The target is an ASCH domain-containing protein from Bdellovibrionota.

Target sequence: MKYNALSIVWPNGSKIASGEKKLEIRSWTPPADFDFKGDLLIVENNNFLRKEGEIDPAGKPVALVKIKNVRPFRADDLLDACWDKWEPGLFAWELTDVRPLKSDKVAVAARKIYELEIDL

Starting minibinder: MTELEKTLKDAEDVIKLIQAYLNGEEDLSDEDALDLLHEISELVFGKMHQSKFNSEHASDFAIKAENGKAFLALEAIMKALQEAVEQVIEKIAQ

In silico complex, binder last:
């Protein structure tokens, strides 16, 4: 099955899966053709990916979510974002329909939003 | 190389890249500069808080001490990352 996927470094993917982290914070927004009615697969990894095209083959699928809304990051978002300093120029991605995964599967982690084919 | 050493090196490499960007020596967009800084900051922040927790709660005294040292190193690089973010924001605002 094909998913739109987002890679998030440990432990923030797990915090999304648990519901502790309700906002994902990025300096960019999903592409214009992103299907907001579809699922986003959260892949957690332990390695920083610096360059476009760089991958980490040892990612872990931790949750399926939906992006409800994308808006400017606000100073009162810090708790829901699990972050400690507001900064201008960032976007808060409001996450809903959080479905934690108990899979032992391994998935490729990559930058930005990418397509991933996997059987969960 | 240990996981801590790799994390600190990755953060240092991003800081160097950002200094080159601030000096006009790197073809990096404003969006990508903020994106890289935010992503490495999230990694450092997560590991910093895990090390702090372990330094306070681990049952083995040697593990507590090791995590205390890790926390101090991660906290120091986190401050450098925060300074880099402020510099990028200031540059973009001009």
């Amino acid at each position: 099955m094909k998913y739109n996927a987002l890679s998030i470094v440990w432990p923030n993917g797990s915090k999304i899966a648990s519901g502790e982290k309700k906002l994902e914070i990025r300096s960019w927004t999903p592409p214009a053709d992103f299907d907001f009615k579809g699922d986003l697969l959260i892949v957690e990894n332990n390695n920083f990916l610096r360059k476009e095209g760089e991958i980490d083959p040892a990612g872990k699928p931790v949750a399926l979510v939906k992006i409800k809304n994308v808006r400017p990051f606000r100073a009162d978002d810090l708790l829901d974002a699990c972050w400690d300093k507001w900064e201008p120029g960032l976007f808060a991605w409001e996450l809903t329909d959080v479905r934690p995964l108990k899979s032992d599967k391994v998935a490729v982690a990559a930058r930005k939003i990418y397509e991933l084919e996997i059987d969960l | 190389m240990t996981e801590l050493e790799k994390t600190l090196k990755d953060a240092e490499d991003v800081i160097k890249l950002i200094q080159a960007y601030l000096n006009g020596e790197e073809d990096l967009s404003d969006e990508d500069a903020l994106d890289l800084l935010h992503e490495i900051s999230e990694l450092v922040f997560g590991k910093m808080h895990q090390s702090k927790f372990n330094s306070e709660h681990a049952s083995d005294f040697a593990i507590k001490a090791e995590n205390g040292k890790a926390f101090l190193a991660l906290e120091a690089i986190m401050k450098a990352l925060q300074e880099a973010v402020e510099q990028v924001i200031e540059k973009i605002a001009q």

All structures and binding outcomes here are computed predictions, not measurements.

## Design 1: L43->K

Binder L43, in helix 2, rests against target V9. With lysine there, predicted binding seems weaker than for the starting design, which remains the working design. The variant cannot be placed reliably on the target, perhaps because a charge suits this nonpolar spot poorly.

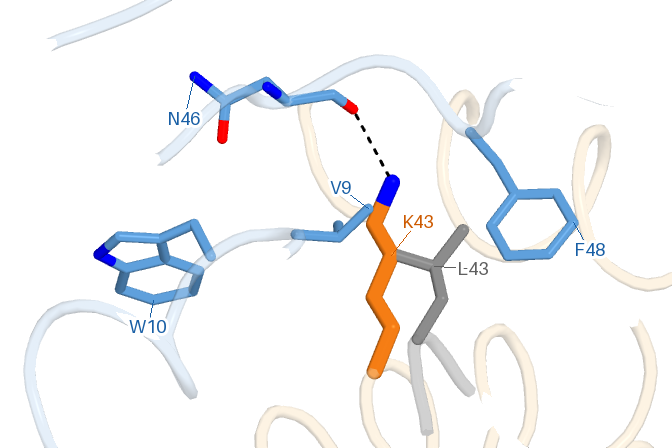
L43->K near target V9, W10, N46 and F48, with the old side chain gray, the new one orange and target residues blue. These views use one predicted model apiece and draw its polar contacts as dashes; some don't hold up in repeat predictions, and the text doesn't count them.

## Design 2: D35->E and H49->D

In helix 2, binder D35 contacts target S27, W28 and R111, while H49 has no steady partner. The predicted verdict is beneficial, and this becomes the working design. E35 forms salt bridges with target R111 and K112, and D49 pairs with K15 despite the nearby acid E20. Better charge pairing may explain the gain, but neither swap is tested alone.

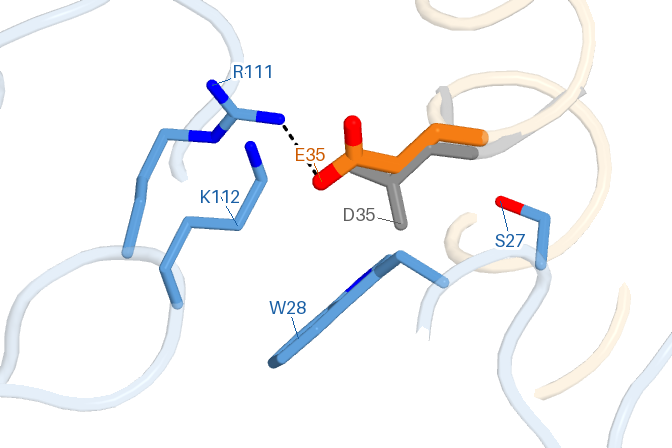
D35->E beside target S27, W28, R111 and K112.

## Design 3: G46->E

Binder G46, in helix 2, just grazes target P11, N12 and K15. The swap sharply reduces predicted binding. Glutamate touches P11 and pairs with K15, but binder E42 loses its backbone hydrogen bond to target N12, and L43 leaves target F48. Having no side chain, glycine probably lets the helix sit closer.

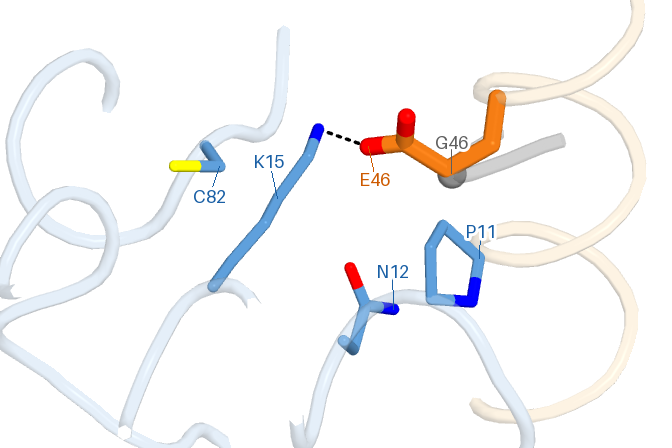
G46->E beside target P11, N12, K15 and C82.

## Design 4: E39->P

Binder E39, midway along helix 2, pairs with target R26 and touches F48. Predicted binding seems far weaker than for the working design, and no dependable binding position emerges. Proline removes the charge and cannot donate a helical backbone hydrogen bond, so it may also distort the helix.

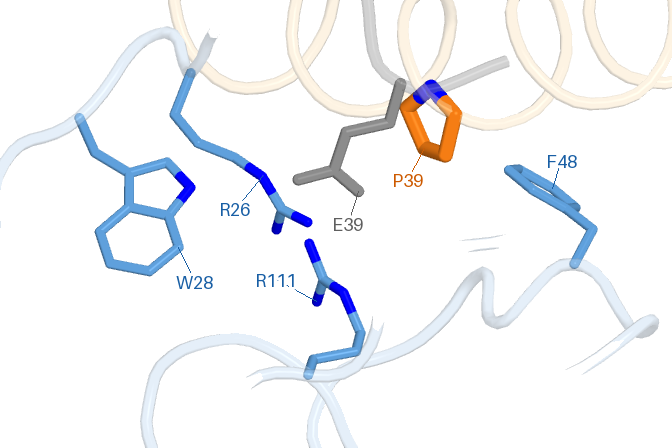
E39->P near target R26, W28, F48 and R111.

## Design 5: L36->W and L43->R

In helix 2, binder L36 lies against target F48 and R50, and L43 against V9 and F48. The predicted verdict is strongly detrimental, and the variant's placement is uncertain. Arginine may repeat lysine's mismatch at 43, though tryptophan's bulk at 36 could also be responsible.

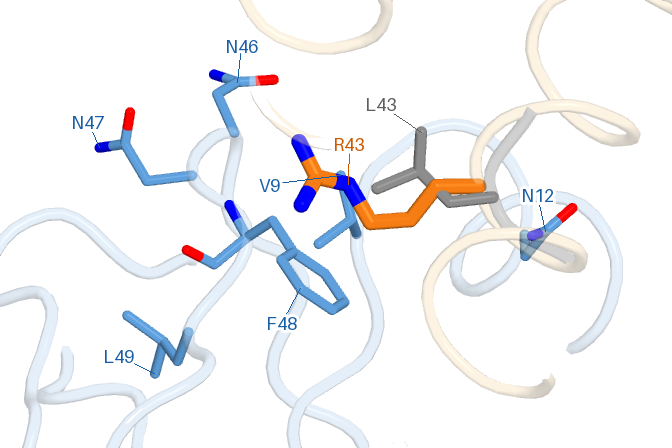
L43->R, laid onto the earlier design's pose, near target V9, N46, N47 and F48.

## Design 6: L17->E

Binder L17, in helix 1, has no steady contact with the target. The swap improves predicted binding and joins the working design. The glutamate has no steady partner here either, so the contacts do not explain the gain.

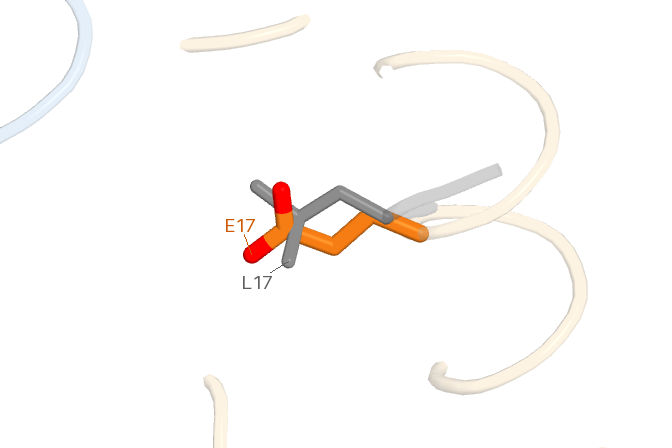
L17->E, with no target residue close enough to be drawn.

## Design 7: E39->Q and E42->I

Binder E39 pairs with target R26. One helical turn along, E42 pairs with target K21, makes a backbone hydrogen bond to N12, touches W83 and sits near the acid E24. Predicted binding seems much weaker than for the working design. Q39 touches only F48 and I42 only W83, while binder E35 loses its salt bridges. Lost charge pairing is a likely cause, though the swaps' effects cannot be separated.

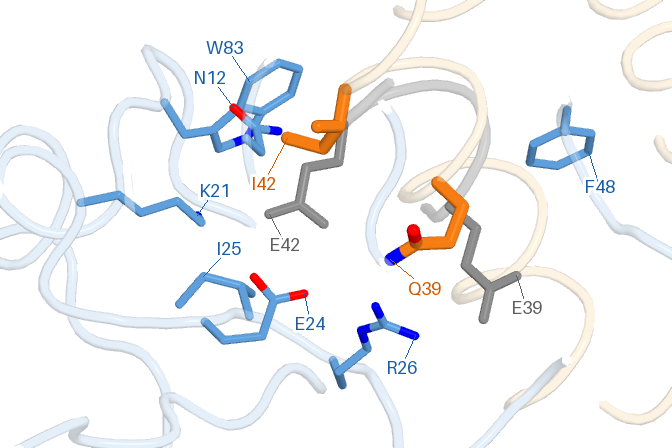
E39->Q and E42->I among target K21, E24, R26, F48 and W83.

## Design 8: D13->K and E42->R

Binder D13, in helix 1, pairs with target R50, and E42 with target K21. The predicted verdict is heavily detrimental. K13 finds no steady partner. R42 hydrogen-bonds to the backbone of target I25 but sits near the positive R26, and binder H38 loses its hold on I25. Either charge reversal could be costly against these basic residues.

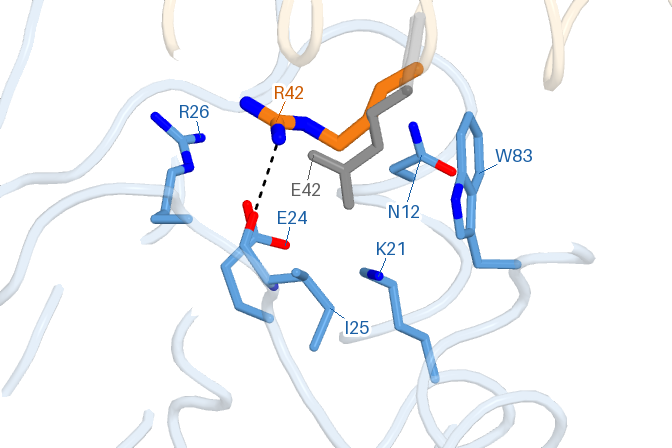
E42->R among target K21, E24, I25, R26 and W83.

## Design 9: K47->W

Binder K47, in helix 2, hydrogen-bonds to the backbone of target W10. The swap greatly reduces predicted binding. Tryptophan leans on W10 without that bond, and binder E35 trades target R111 and K112 for R26. Ring contact apparently cannot replace the slender polar side chain, and the bulk may shift the binder.

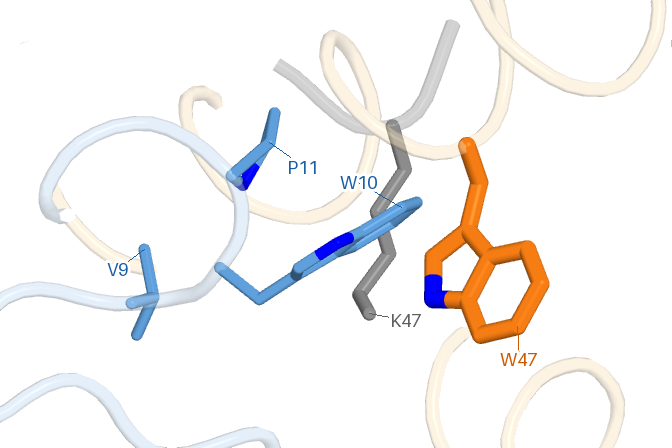
K47->W beside target V9, W10 and P11.

## Design 10: H38->D

Binder H38, in helix 2, hydrogen-bonds to the backbone of target I25 and nestles against I25 and L90. Predicted binding seems far weaker than for the working design, with no trustworthy arrangement of the complex. Aspartate probably fails to replace histidine as either a hydrogen-bond donor or a flat packing surface.

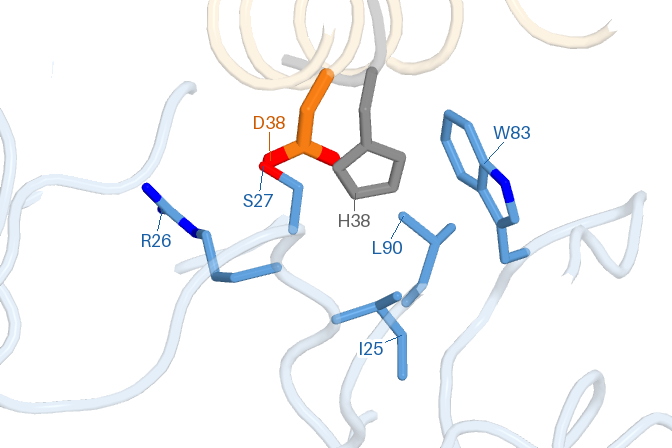
H38->D near target I25, R26, W83 and L90.

## Design 11: L43->W

Binder L43 sits against target V9 and F48. The predicted verdict is severely detrimental. Tryptophan keeps those neighbours and adds N46 and N47, but binder E39 loses target R26 and E42 loses N12. Together with the lysine and arginine variants, this suggests a site that needs a nonpolar side chain of modest size.

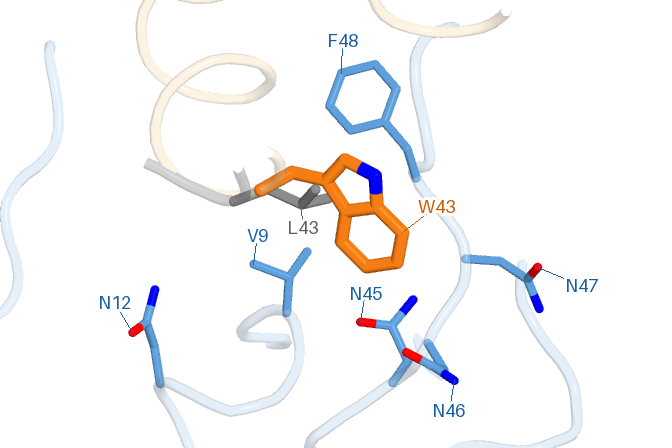
L43->W among target V9, N46, N47 and F48.

## Design 12: L34->R

Binder L34, early in helix 2, only brushes target S27. The swap improves predicted binding and is carried into the working design. Arginine pairs with target E87, hydrogen-bonds to the backbone of P88 and lies against L90. A polar side chain seems to suit this loop region better than leucine.

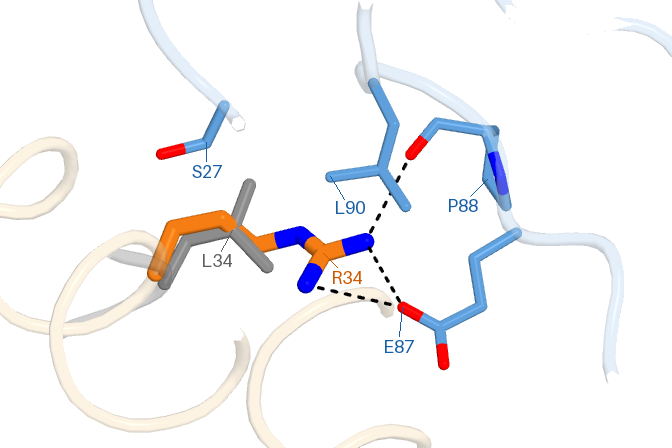
L34->R near target S27, E87, P88 and L90.

## Design 13: R34->H

Binder R34 engages target E87, P88 and L90. With histidine, predicted binding seems about level with the working design, which keeps arginine. H34 touches target S27 and G89 instead, so the salt bridge to E87 appears dispensable and may not be the whole reason for the previous gain.

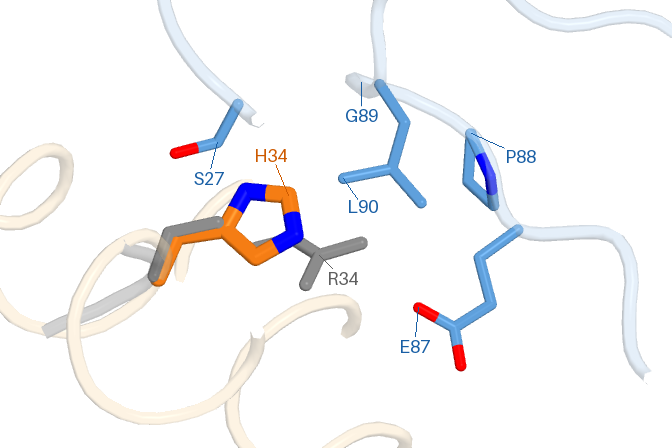
R34->H near target S27, E87, P88, G89 and L90.

## Design 14: D13->E and F45->Y

Binder D13 pairs with target R50, and F45, in helix 2, covers target C82, W83 and D84. The predicted verdict is inconsequential, and neither swap is kept. Both new residues retain the same partners, as might be expected when an acid replaces an acid and one aromatic ring another.

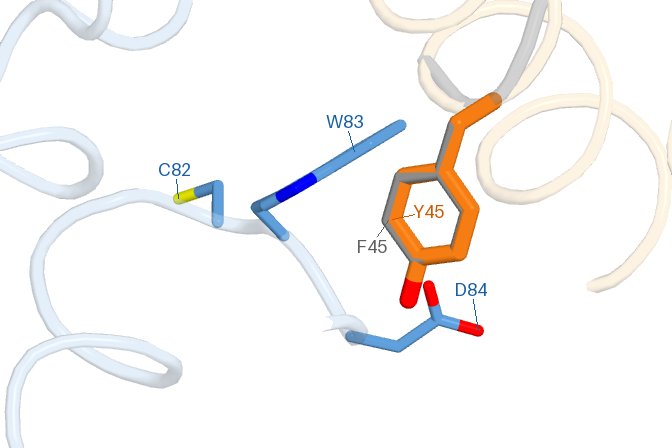
F45->Y beside target C82, W83 and D84.

## Design 15: E86->M

Binder E86, in helix 3, forms a salt bridge with target K85. The swap does essentially nothing to predicted binding and is not kept. Methionine hardly reaches K85, which suggests that this charge pair contributes little.

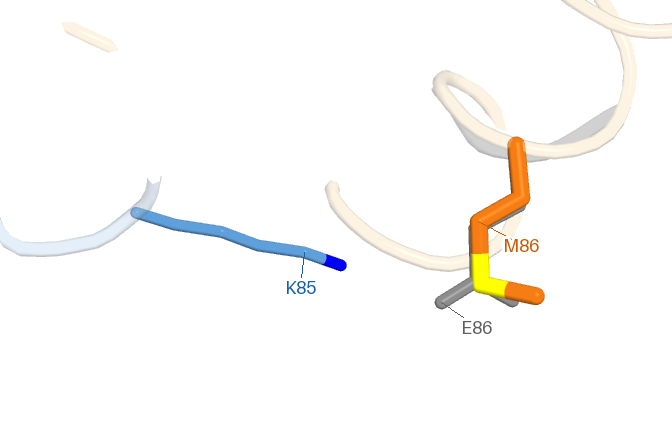
E86->M beside target K85.

## Design 16: E35->D

Binder E35 rests on target W28 and pairs with R111 and K112. With aspartate restored, predicted binding seems about level with the working design, so glutamate stays. D35 keeps those partners and hydrogen-bonds to S27 and W28. Either acid appears to serve, hinting that H49->D mattered more in design 2, although the binder has changed since then.

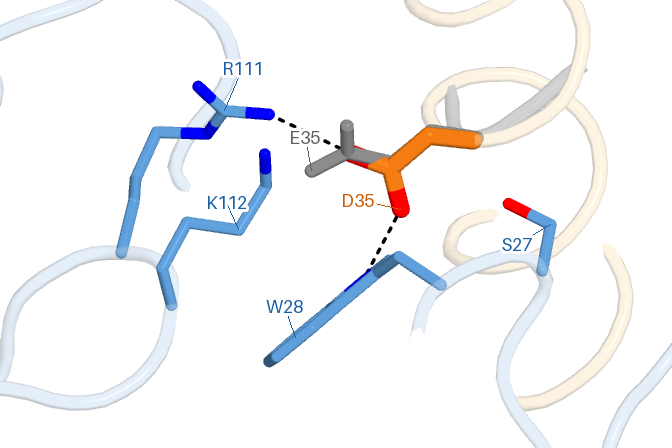
E35->D beside target S27, W28, R111 and K112.

## What the predictions favor

The best overall is design 12, which carries L17->E, L34->R, D35->E and H49->D. It is predicted to bind far better than the start, with a confidently modelled interface. In this complex, binder E17 does pair with target R50, a possible clue to its benefit.

Final sequence: MTELEKTLKDAEDVIKEIQAYLNGEEDLSDEDARELLHEISELVFGKMDQSKFNSEHASDFAIKAENGKAFLALEAIMKALQEAVEQVIEKIAQ

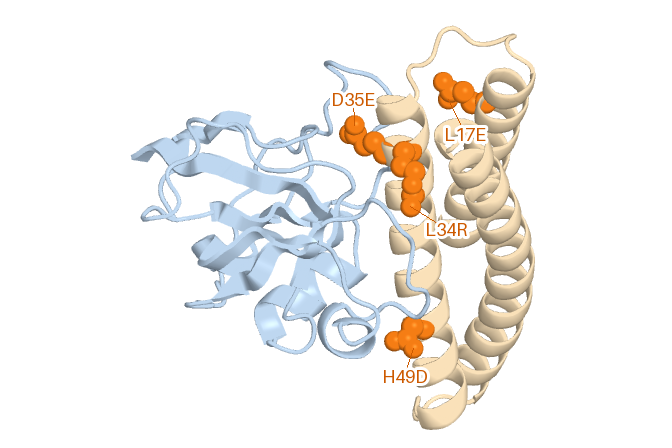
The whole final complex, with the target pale blue, the binder pale orange and side chains that differ from the start shown as orange spheres.

Binder helix 2 carries most of the interface. The predictions favor leucine at 43 against target V9 and F48, histidine at 38 against target I25 and L90, glycine at 46 for close approach, and lysine at 47 to reach the backbone of target W10. Target F48 also meets binder V14, L36 and I40, while binder 45 accepts phenylalanine or tyrosine against target W83.

Acids are favored opposite the target's basic residues: binder 35 facing R111 and K112, 39 facing R26, 42 facing K21, 49 facing K15, and 13 and 17 facing R50. Much of that evidence comes from paired swaps, so individual contributions are uncertain. Binder 34 does as well with histidine as with arginine, and 86 can give up its charge.

The predictions argue against positive charge or extra bulk at binder 43, glutamate at 46, tryptophan at 47, aspartate at 38, proline within helix 2, and neutralizing or reversing the acids along that helix. A new local contact often comes at the expense of others, so a swap is best judged across the whole interface.